The target, elongation factor 1-beta from Methanomicrobiales, has this sequence: MGEVVVILKIMPESPDVDLEKLQADIRAKVSGIEDMKVEPIGFGLSAIKIAMITEDDEGAGDKIEGLFSQIPGIDRTEIESLNRLL

The starting design, a minibinder of 79 residues, has this one: PTPLERYRIEAIELVRSYSSLIRKLIRNYIAAGESGDNVKRPVVDSVINVMAQVGGASPMEQEIAKEYVAEQYEEIKAQ

Modelled complex:
């Protein structure tokens, strides 16, 4: 069973979301995070970009969506890329 | 610390945050029968590519990544 590195873009619900608290909540709930940064996306909004390692099994995308949906303040999660570790 | 020293410290911390990715890649290349620069070079390239996708990889971060990958390779090879 192999592993993948996934690049995620987390869209906050509104400009009023506390991004520092959101990042802390993500780190508390999600394991395997290699990097997490705030990226301005315009109109007073910022996205959170994440690199994380996860198992490359069926339903990994659904598992990621389910995990992040439990965290208050997130509008949606987009998988930008998924690369196998060899 | 000066602004340059703070920037360097942050770059070191960033690269070290990729230790799991770096070590997994190194082990995979070694398991595939590669050694030396045939491990280090593609691992550095992969890590820099991931870093660039999240927020970019400055020249300083790239140099620190090369040094850190070399250190991790020697550590894993010695095991």

The site lies mostly on the target's strands, where nonpolar Val5, Ile7, Ala51 and Ile53 sit alongside acidic Glu3, Glu34 and Asp35 and basic Lys37 and Lys49. Target Leu85 and Leu86 extend it into a loop. The binder meets this surface with helices 1 and 2.

All structures and outcomes here come from computed predictions, with no affinity ever measured. Each variant is made from the best design so far, called the parent sequence, and compared with it. Edited residues always belong to the binder.

What happens when Asn28 to Gly is combined with Val54 to Tyr? Asn28, on helix 1, hydrogen-bonds to the backbone of target Leu85 and rests against Leu86. Val54, on helix 2, sits among target Asp35, Lys37, Lys49 and Ala51.

The pair is predicted to be very harmful and is dropped. The variant cannot be placed reliably on the target. Tyrosine may be too bulky here, and glycine may loosen the helix, but their effects cannot be separated.

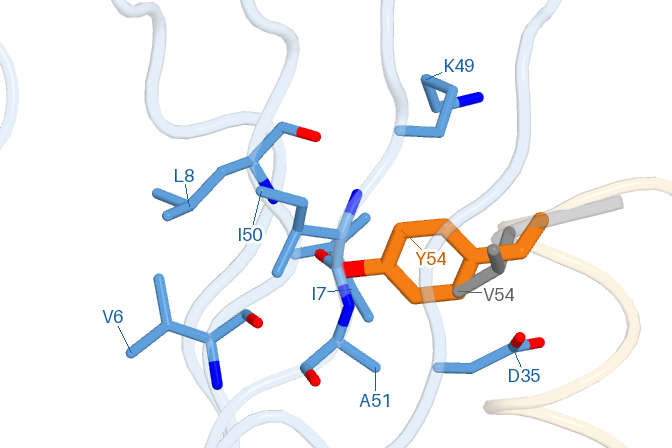
Val54 to Tyr is overlaid on the parent's pose near target Ile7, Asp35, Lys49 and Ala51, with the old side chain gray, the new one orange and target residues blue. Throughout, dashed lines are the polar contacts of just the one model drawn; some don't hold up in repeat predictions, and the text doesn't count them.

How does Val50 to Thr fare, at a helix 2 position that leans on target Val5?

This variant is far inferior by the score, so the parent sequence stays. No dependable pose emerges. Threonine replaces a methyl group with a hydroxyl, which may be costly beside a nonpolar surface, at least in this particular sequence.

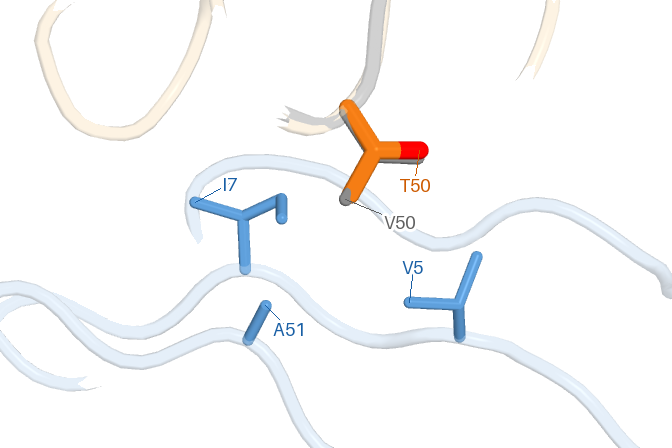
Val50 to Thr is overlaid on the parent's pose beside target Val5, Ile7 and Ala51.

Leu14, on helix 1, only grazes target Asp35 and Lys37. What follows from Leu14 to Asp?

Binding is predicted to weaken greatly, and the edit is discarded. The modelled complex is too uncertain to show contacts, though repulsion between the new carboxylate and target Asp35 is a plausible cause.

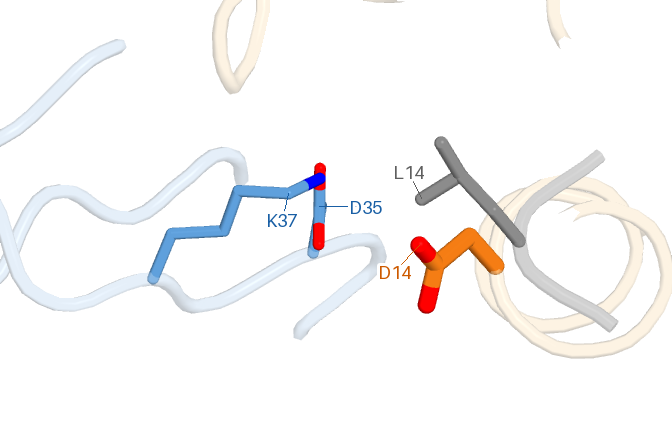
Leu14 to Asp is overlaid on the parent's pose beside target Asp35 and Lys37.

Lys24, on helix 1, forms a salt bridge with target Glu3 and lies against Ile53 and Leu85. What does Lys24 to Arg do?

It is predicted to be harmful, and lysine stays. The variant has no trustworthy pose. Since the charge is preserved, the difficulty may be shape, with arginine's broad tip fitting less well than lysine's slender one.

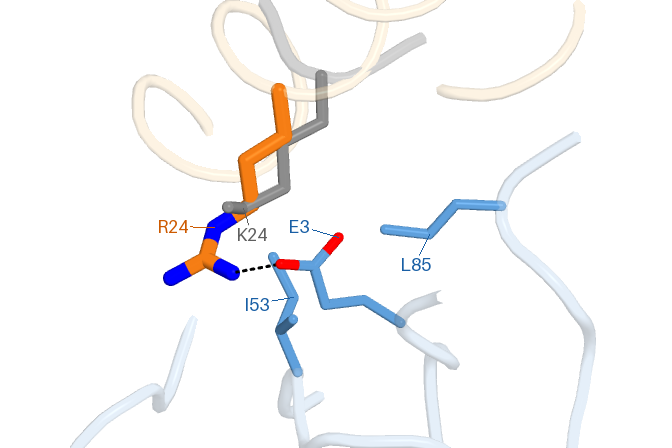
Lys24 to Arg is shown with target Glu3, Ile53 and Leu85.

What is the effect of Ser17 to Gly, where the helix 1 serine hydrogen-bonds to the backbone of target Glu34?

The edit is predicted to strengthen binding and enters the parent sequence. Gly17 loses the hydrogen bond and only brushes Glu34, so the contacts do not explain the gain. A hydrogen bond in a model need not be a net benefit.

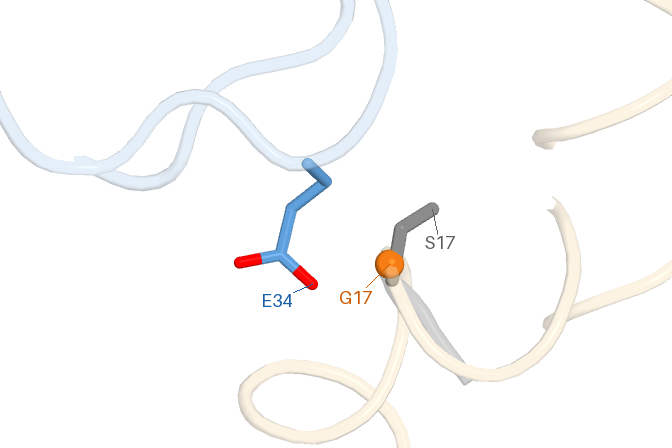
Ser17 to Gly is shown with target Glu34.

Ser20, on helix 1, makes faint contact with target Glu34 and Ile53. How does Ser20 to Lys compare?

The score is about level, and the edit is not carried forward. Lys20 settles against target Ile53 but forms no salt bridge with Glu34. The added contact may be too peripheral to matter.

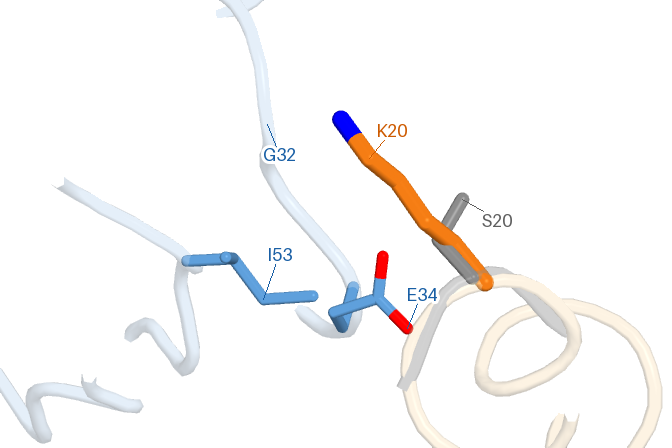
Ser20 to Lys is shown with target Gly32, Glu34 and Ile53.

What comes of Leu14 to Arg, replacing the leucine that lightly touches target Asp35 and Lys37?

This edit is predicted to be very helpful, and the variant becomes the parent sequence. Arg14 lies against both target residues and forms a salt bridge with Asp35. That attraction apparently outweighs the nearby positive charge of Lys37, a reading that also fits the poor result with aspartate at this position.

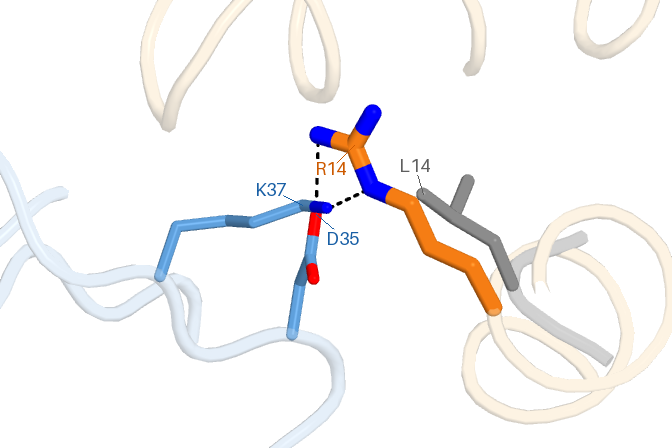
Leu14 to Arg is shown with target Asp35 and Lys37.

On helix 1, Tyr18 rests on target Glu34 and Asp35 and hydrogen-bonds to the latter, while Tyr29 meets target Leu86. How do Tyr18 to His and Tyr29 to Gln fare together?

The variant is inferior by the score and is set aside. Both new residues keep their predecessors' contacts. Elsewhere, target Leu86 trades binder Asn28 for Leu25, and binder Val54 reaches target Met36. These shifts offer no clear explanation, and neither edit can be singled out.

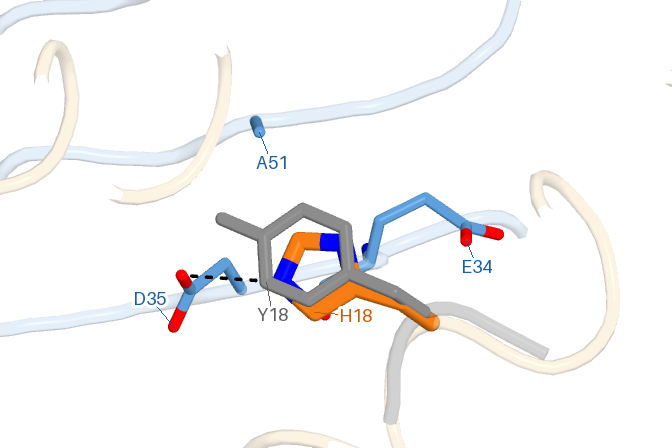
Tyr18 to His is shown with target Glu34, Asp35 and Ala51.

Leu21, on helix 1, touches target Val5 and Glu34, and its backbone hydrogen-bonds to Glu34. What does Leu21 to Pro bring?

A large loss of binding is predicted, so leucine stays. Pro21 contacts target Glu34 and Ile53 but loses Val5 and the hydrogen bond. Binder Lys24 no longer packs against target Glu3 and Ile53, although binder Leu25 and Val54 gain target Leu86 and Ile7, respectively. Proline lacks a backbone amide hydrogen and tends to bend helices, so it probably disturbs this whole stretch.

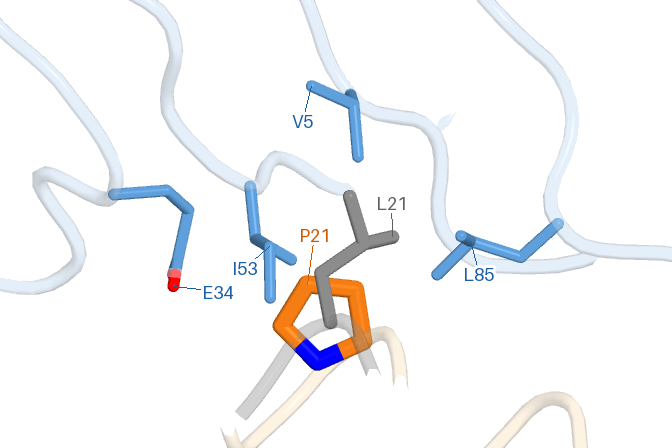
Leu21 to Pro is shown with target Val5, Glu34, Ile53 and Leu85.

How does the design respond to Gly17 to Lys, where glycine just skims target Ile33 and Glu34?

The edit is predicted to weaken binding and is not kept. Lys17 comes close to target Arg27, and binder Leu21 loses contact with target Val5. Repulsion between the positive side chains may nudge the helix out of place.

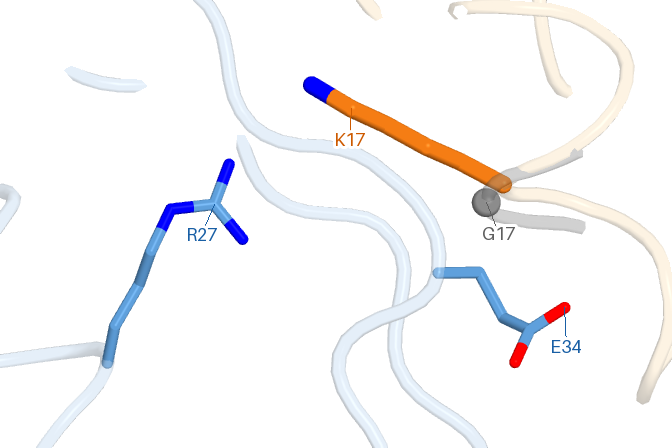
Gly17 to Lys is shown with target Arg27 and Glu34.

Arg14 lies against target Asp35 and Lys37, with a salt bridge to the aspartate. What happens with Arg14 to Met?

By the score, the result is far inferior, and arginine is retained. Met14 still touches Asp35 but loses the salt bridge and the Lys37 contact. With both methionine and leucine well behind arginine, positive charge seems to matter more here than a long side chain alone.

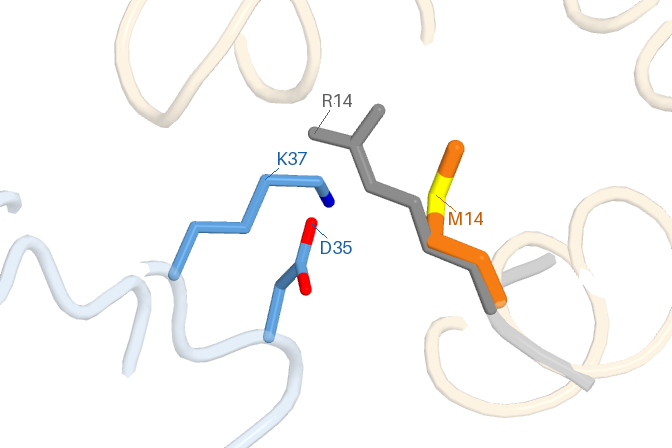
Arg14 to Met is shown with target Asp35 and Lys37.

What does Gly17 to Asn do, given glycine's slight contact with target Ile33 and Glu34?

It is predicted to be harmless but no real help, so glycine remains. Asn17 touches the same residues just as lightly. The position evidently has room for a side chain, which argues against small size alone explaining glycine's advantage over serine.

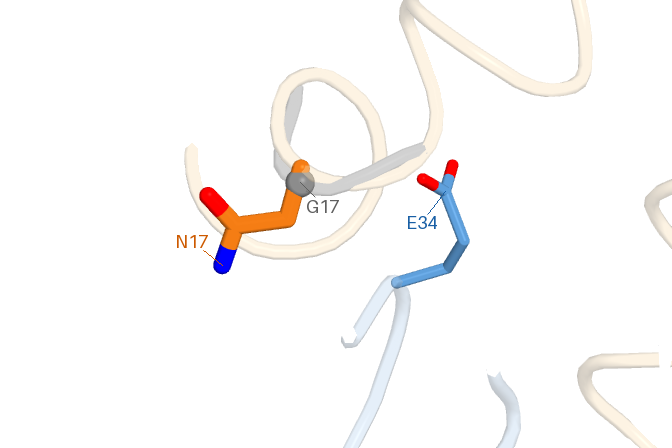
Gly17 to Asn is shown with target Glu34.

Binder Leu21 and Val50 meet target Val5 from different helices, and Leu21 also touches and hydrogen-bonds to target Glu34. What results from Leu21 to Asn with Val50 to Tyr?

Together they are predicted to weaken binding severely, and both are dropped. The binder's placement becomes uncertain. Asparagine may remove nonpolar cover from Val5, tyrosine may crowd it, or both may contribute.

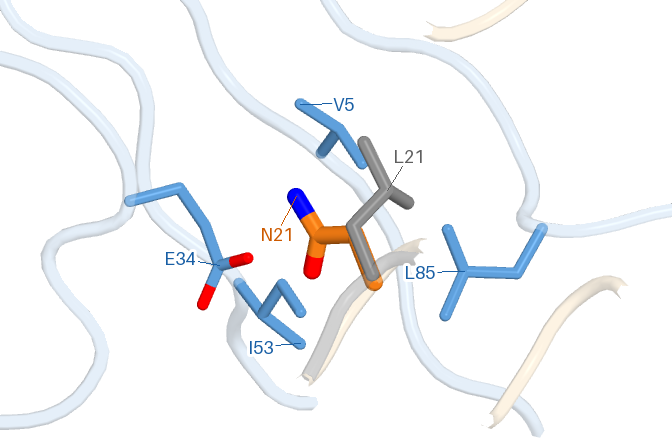
Leu21 to Asn is overlaid on the parent's pose beside target Val5, Glu34, Ile53 and Leu85.

How does Tyr18 to Leu fare alongside Asn28 to Phe? Tyr18 lies on target Glu34 and Asp35 and hydrogen-bonds to Asp35, while Asn28 touches target Leu86 and hydrogen-bonds to the Leu85 backbone.

The combination is far inferior by the score and goes no further. Both replacements keep the packing but lose the hydrogen bonds. Binder Leu21 and Val50 also slip off target Val5, while Leu21 gains target Ile53 and binder Val54 gains target Met36. The lost bonds may help align the binder, though each edit's share is unknown.

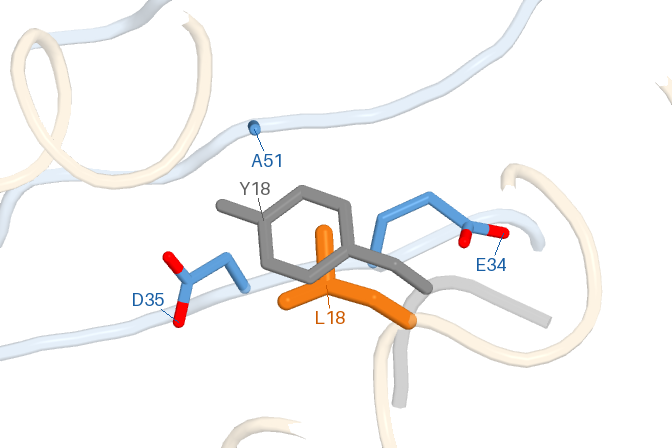
Tyr18 to Leu is shown with target Glu34, Asp35 and Ala51.

Val50 contacts target Val5, and Val54 nestles among target Asp35, Lys37, Lys49 and Ala51. What is the effect of Val50 to Gly with Val54 to Lys?

The prediction is of great harm, leaving the parent sequence unchanged. Without a reliable pose, the reasons are tentative: glycine removes a nonpolar contact and may destabilize helix 2, while lysine would bring positive charge close to the target's own lysines.

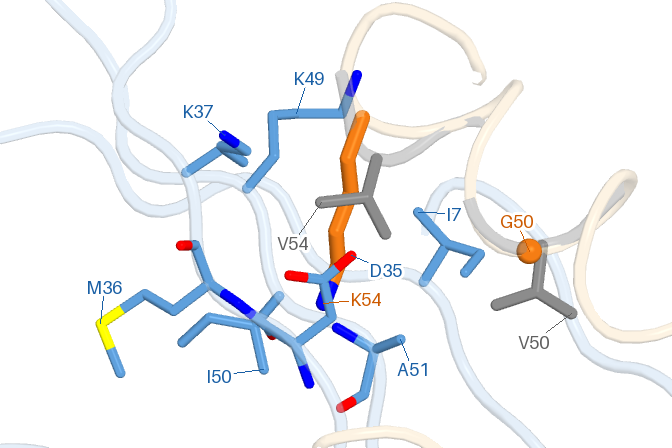
Val54 to Lys and Val50 to Gly are overlaid on the parent's pose near target Ile7, Asp35, Lys37, Lys49 and Ala51.

What follows from Ser20 to Asn, where serine scarcely reaches target Glu34 and Ile53?

Predicted binding is essentially unchanged, and serine stays. Asn20 gains a hydrogen bond to Glu34, perhaps merely replacing one to water. As with lysine here, an extra contact brings no clear benefit.

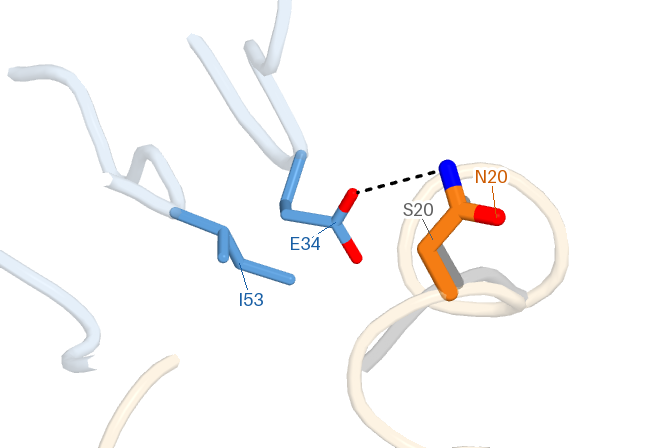
Ser20 to Asn is shown with target Glu34 and Ile53.

Tyr29 rests against target Leu86, and Val50 against target Val5. What happens when Tyr29 to Arg accompanies Val50 to Thr?

This variant is superior by the score, and both edits join the parent sequence. Arg29 only grazes Leu86, Thr50 lightly touches target Val5, Ile7 and Ala51, and binder Val54 gains target Met36. These contacts do not readily explain the improvement. Val50 to Thr alone is predicted to be very harmful in the starting design, so its effect probably depends on context, whether from Arg29 or from the Arg14 and Gly17 now present.

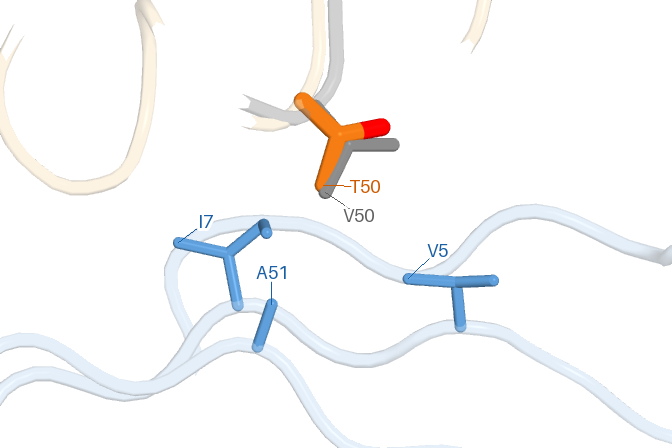
Val50 to Thr is shown with target Val5, Ile7 and Ala51.

How does Tyr18 to Asn compare, replacing the side chain that covers target Glu34 and Asp35 and hydrogen-bonds to Asp35?

It is predicted to weaken binding sharply, so tyrosine stays. Asn18 touches Glu34 and hydrogen-bonds to its backbone, and the backbone of binder Ser20 also bonds to Glu34, but position 18 loses Asp35 entirely. The short amide probably cannot replace tyrosine's reach and broad surface.

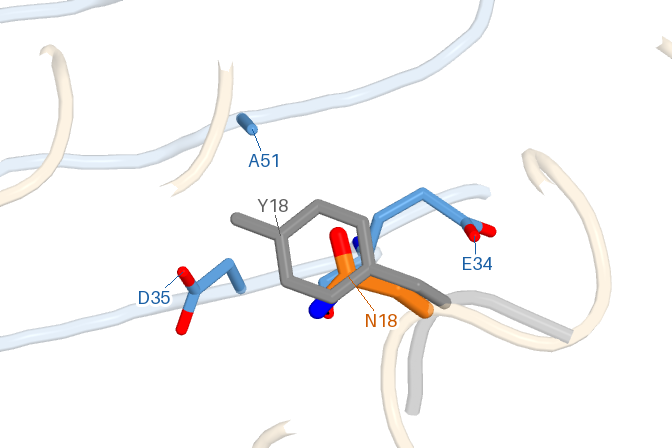
Tyr18 to Asn is shown with target Glu34, Asp35 and Ala51.

The best design overall carries Leu14 to Arg, Ser17 to Gly, Tyr29 to Arg and Val50 to Thr. It is far superior to the start by the score, and its interface is predicted with confidence.

Its sequence is: PTPLERYRIEAIERVRGYSSLIRKLIRNRIAAGESGDNVKRPVVDSVINTMAQVGGASPMEQEIAKEYVAEQYEEIKAQ

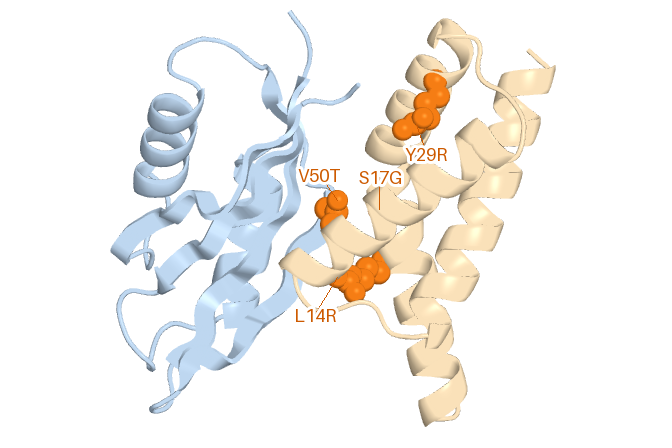
The whole final complex is shown with the target pale blue, the binder pale orange and the side chains that differ from the start as orange spheres.

Against this target, the predictions favor a binder that engages target Asp35 through a salt bridge from Arg14 and a hydrogen bond from aromatic Tyr18. Further along helix 1, they favor nonpolar Leu21 against target Val5 and Leu85, and lysine over arginine at position 24, beside target Glu3. Binder Asn28 ends up hydrogen-bonded to the backbone of target Leu86, and compact Val54 fits among target Asp35, Met36, Lys37, Lys49 and Ala51, although both are tested only in paired edits. Binder Gln53 contacts target Ile7, Lys49 and Ser81 but is never varied.

The predictions allow more freedom at binder position 20, where serine, lysine and asparagine are comparable, and at 17, where glycine or asparagine serves. Thr50 is supported only together with the other retained edits. They disfavor an acidic or nonpolar residue at 14, lysine at 17 near target Arg27, a short side chain at 18 and proline at 21. On the weaker evidence of paired edits, they also advise against glycine or tyrosine at 50 and a bulky or positive side chain at 54.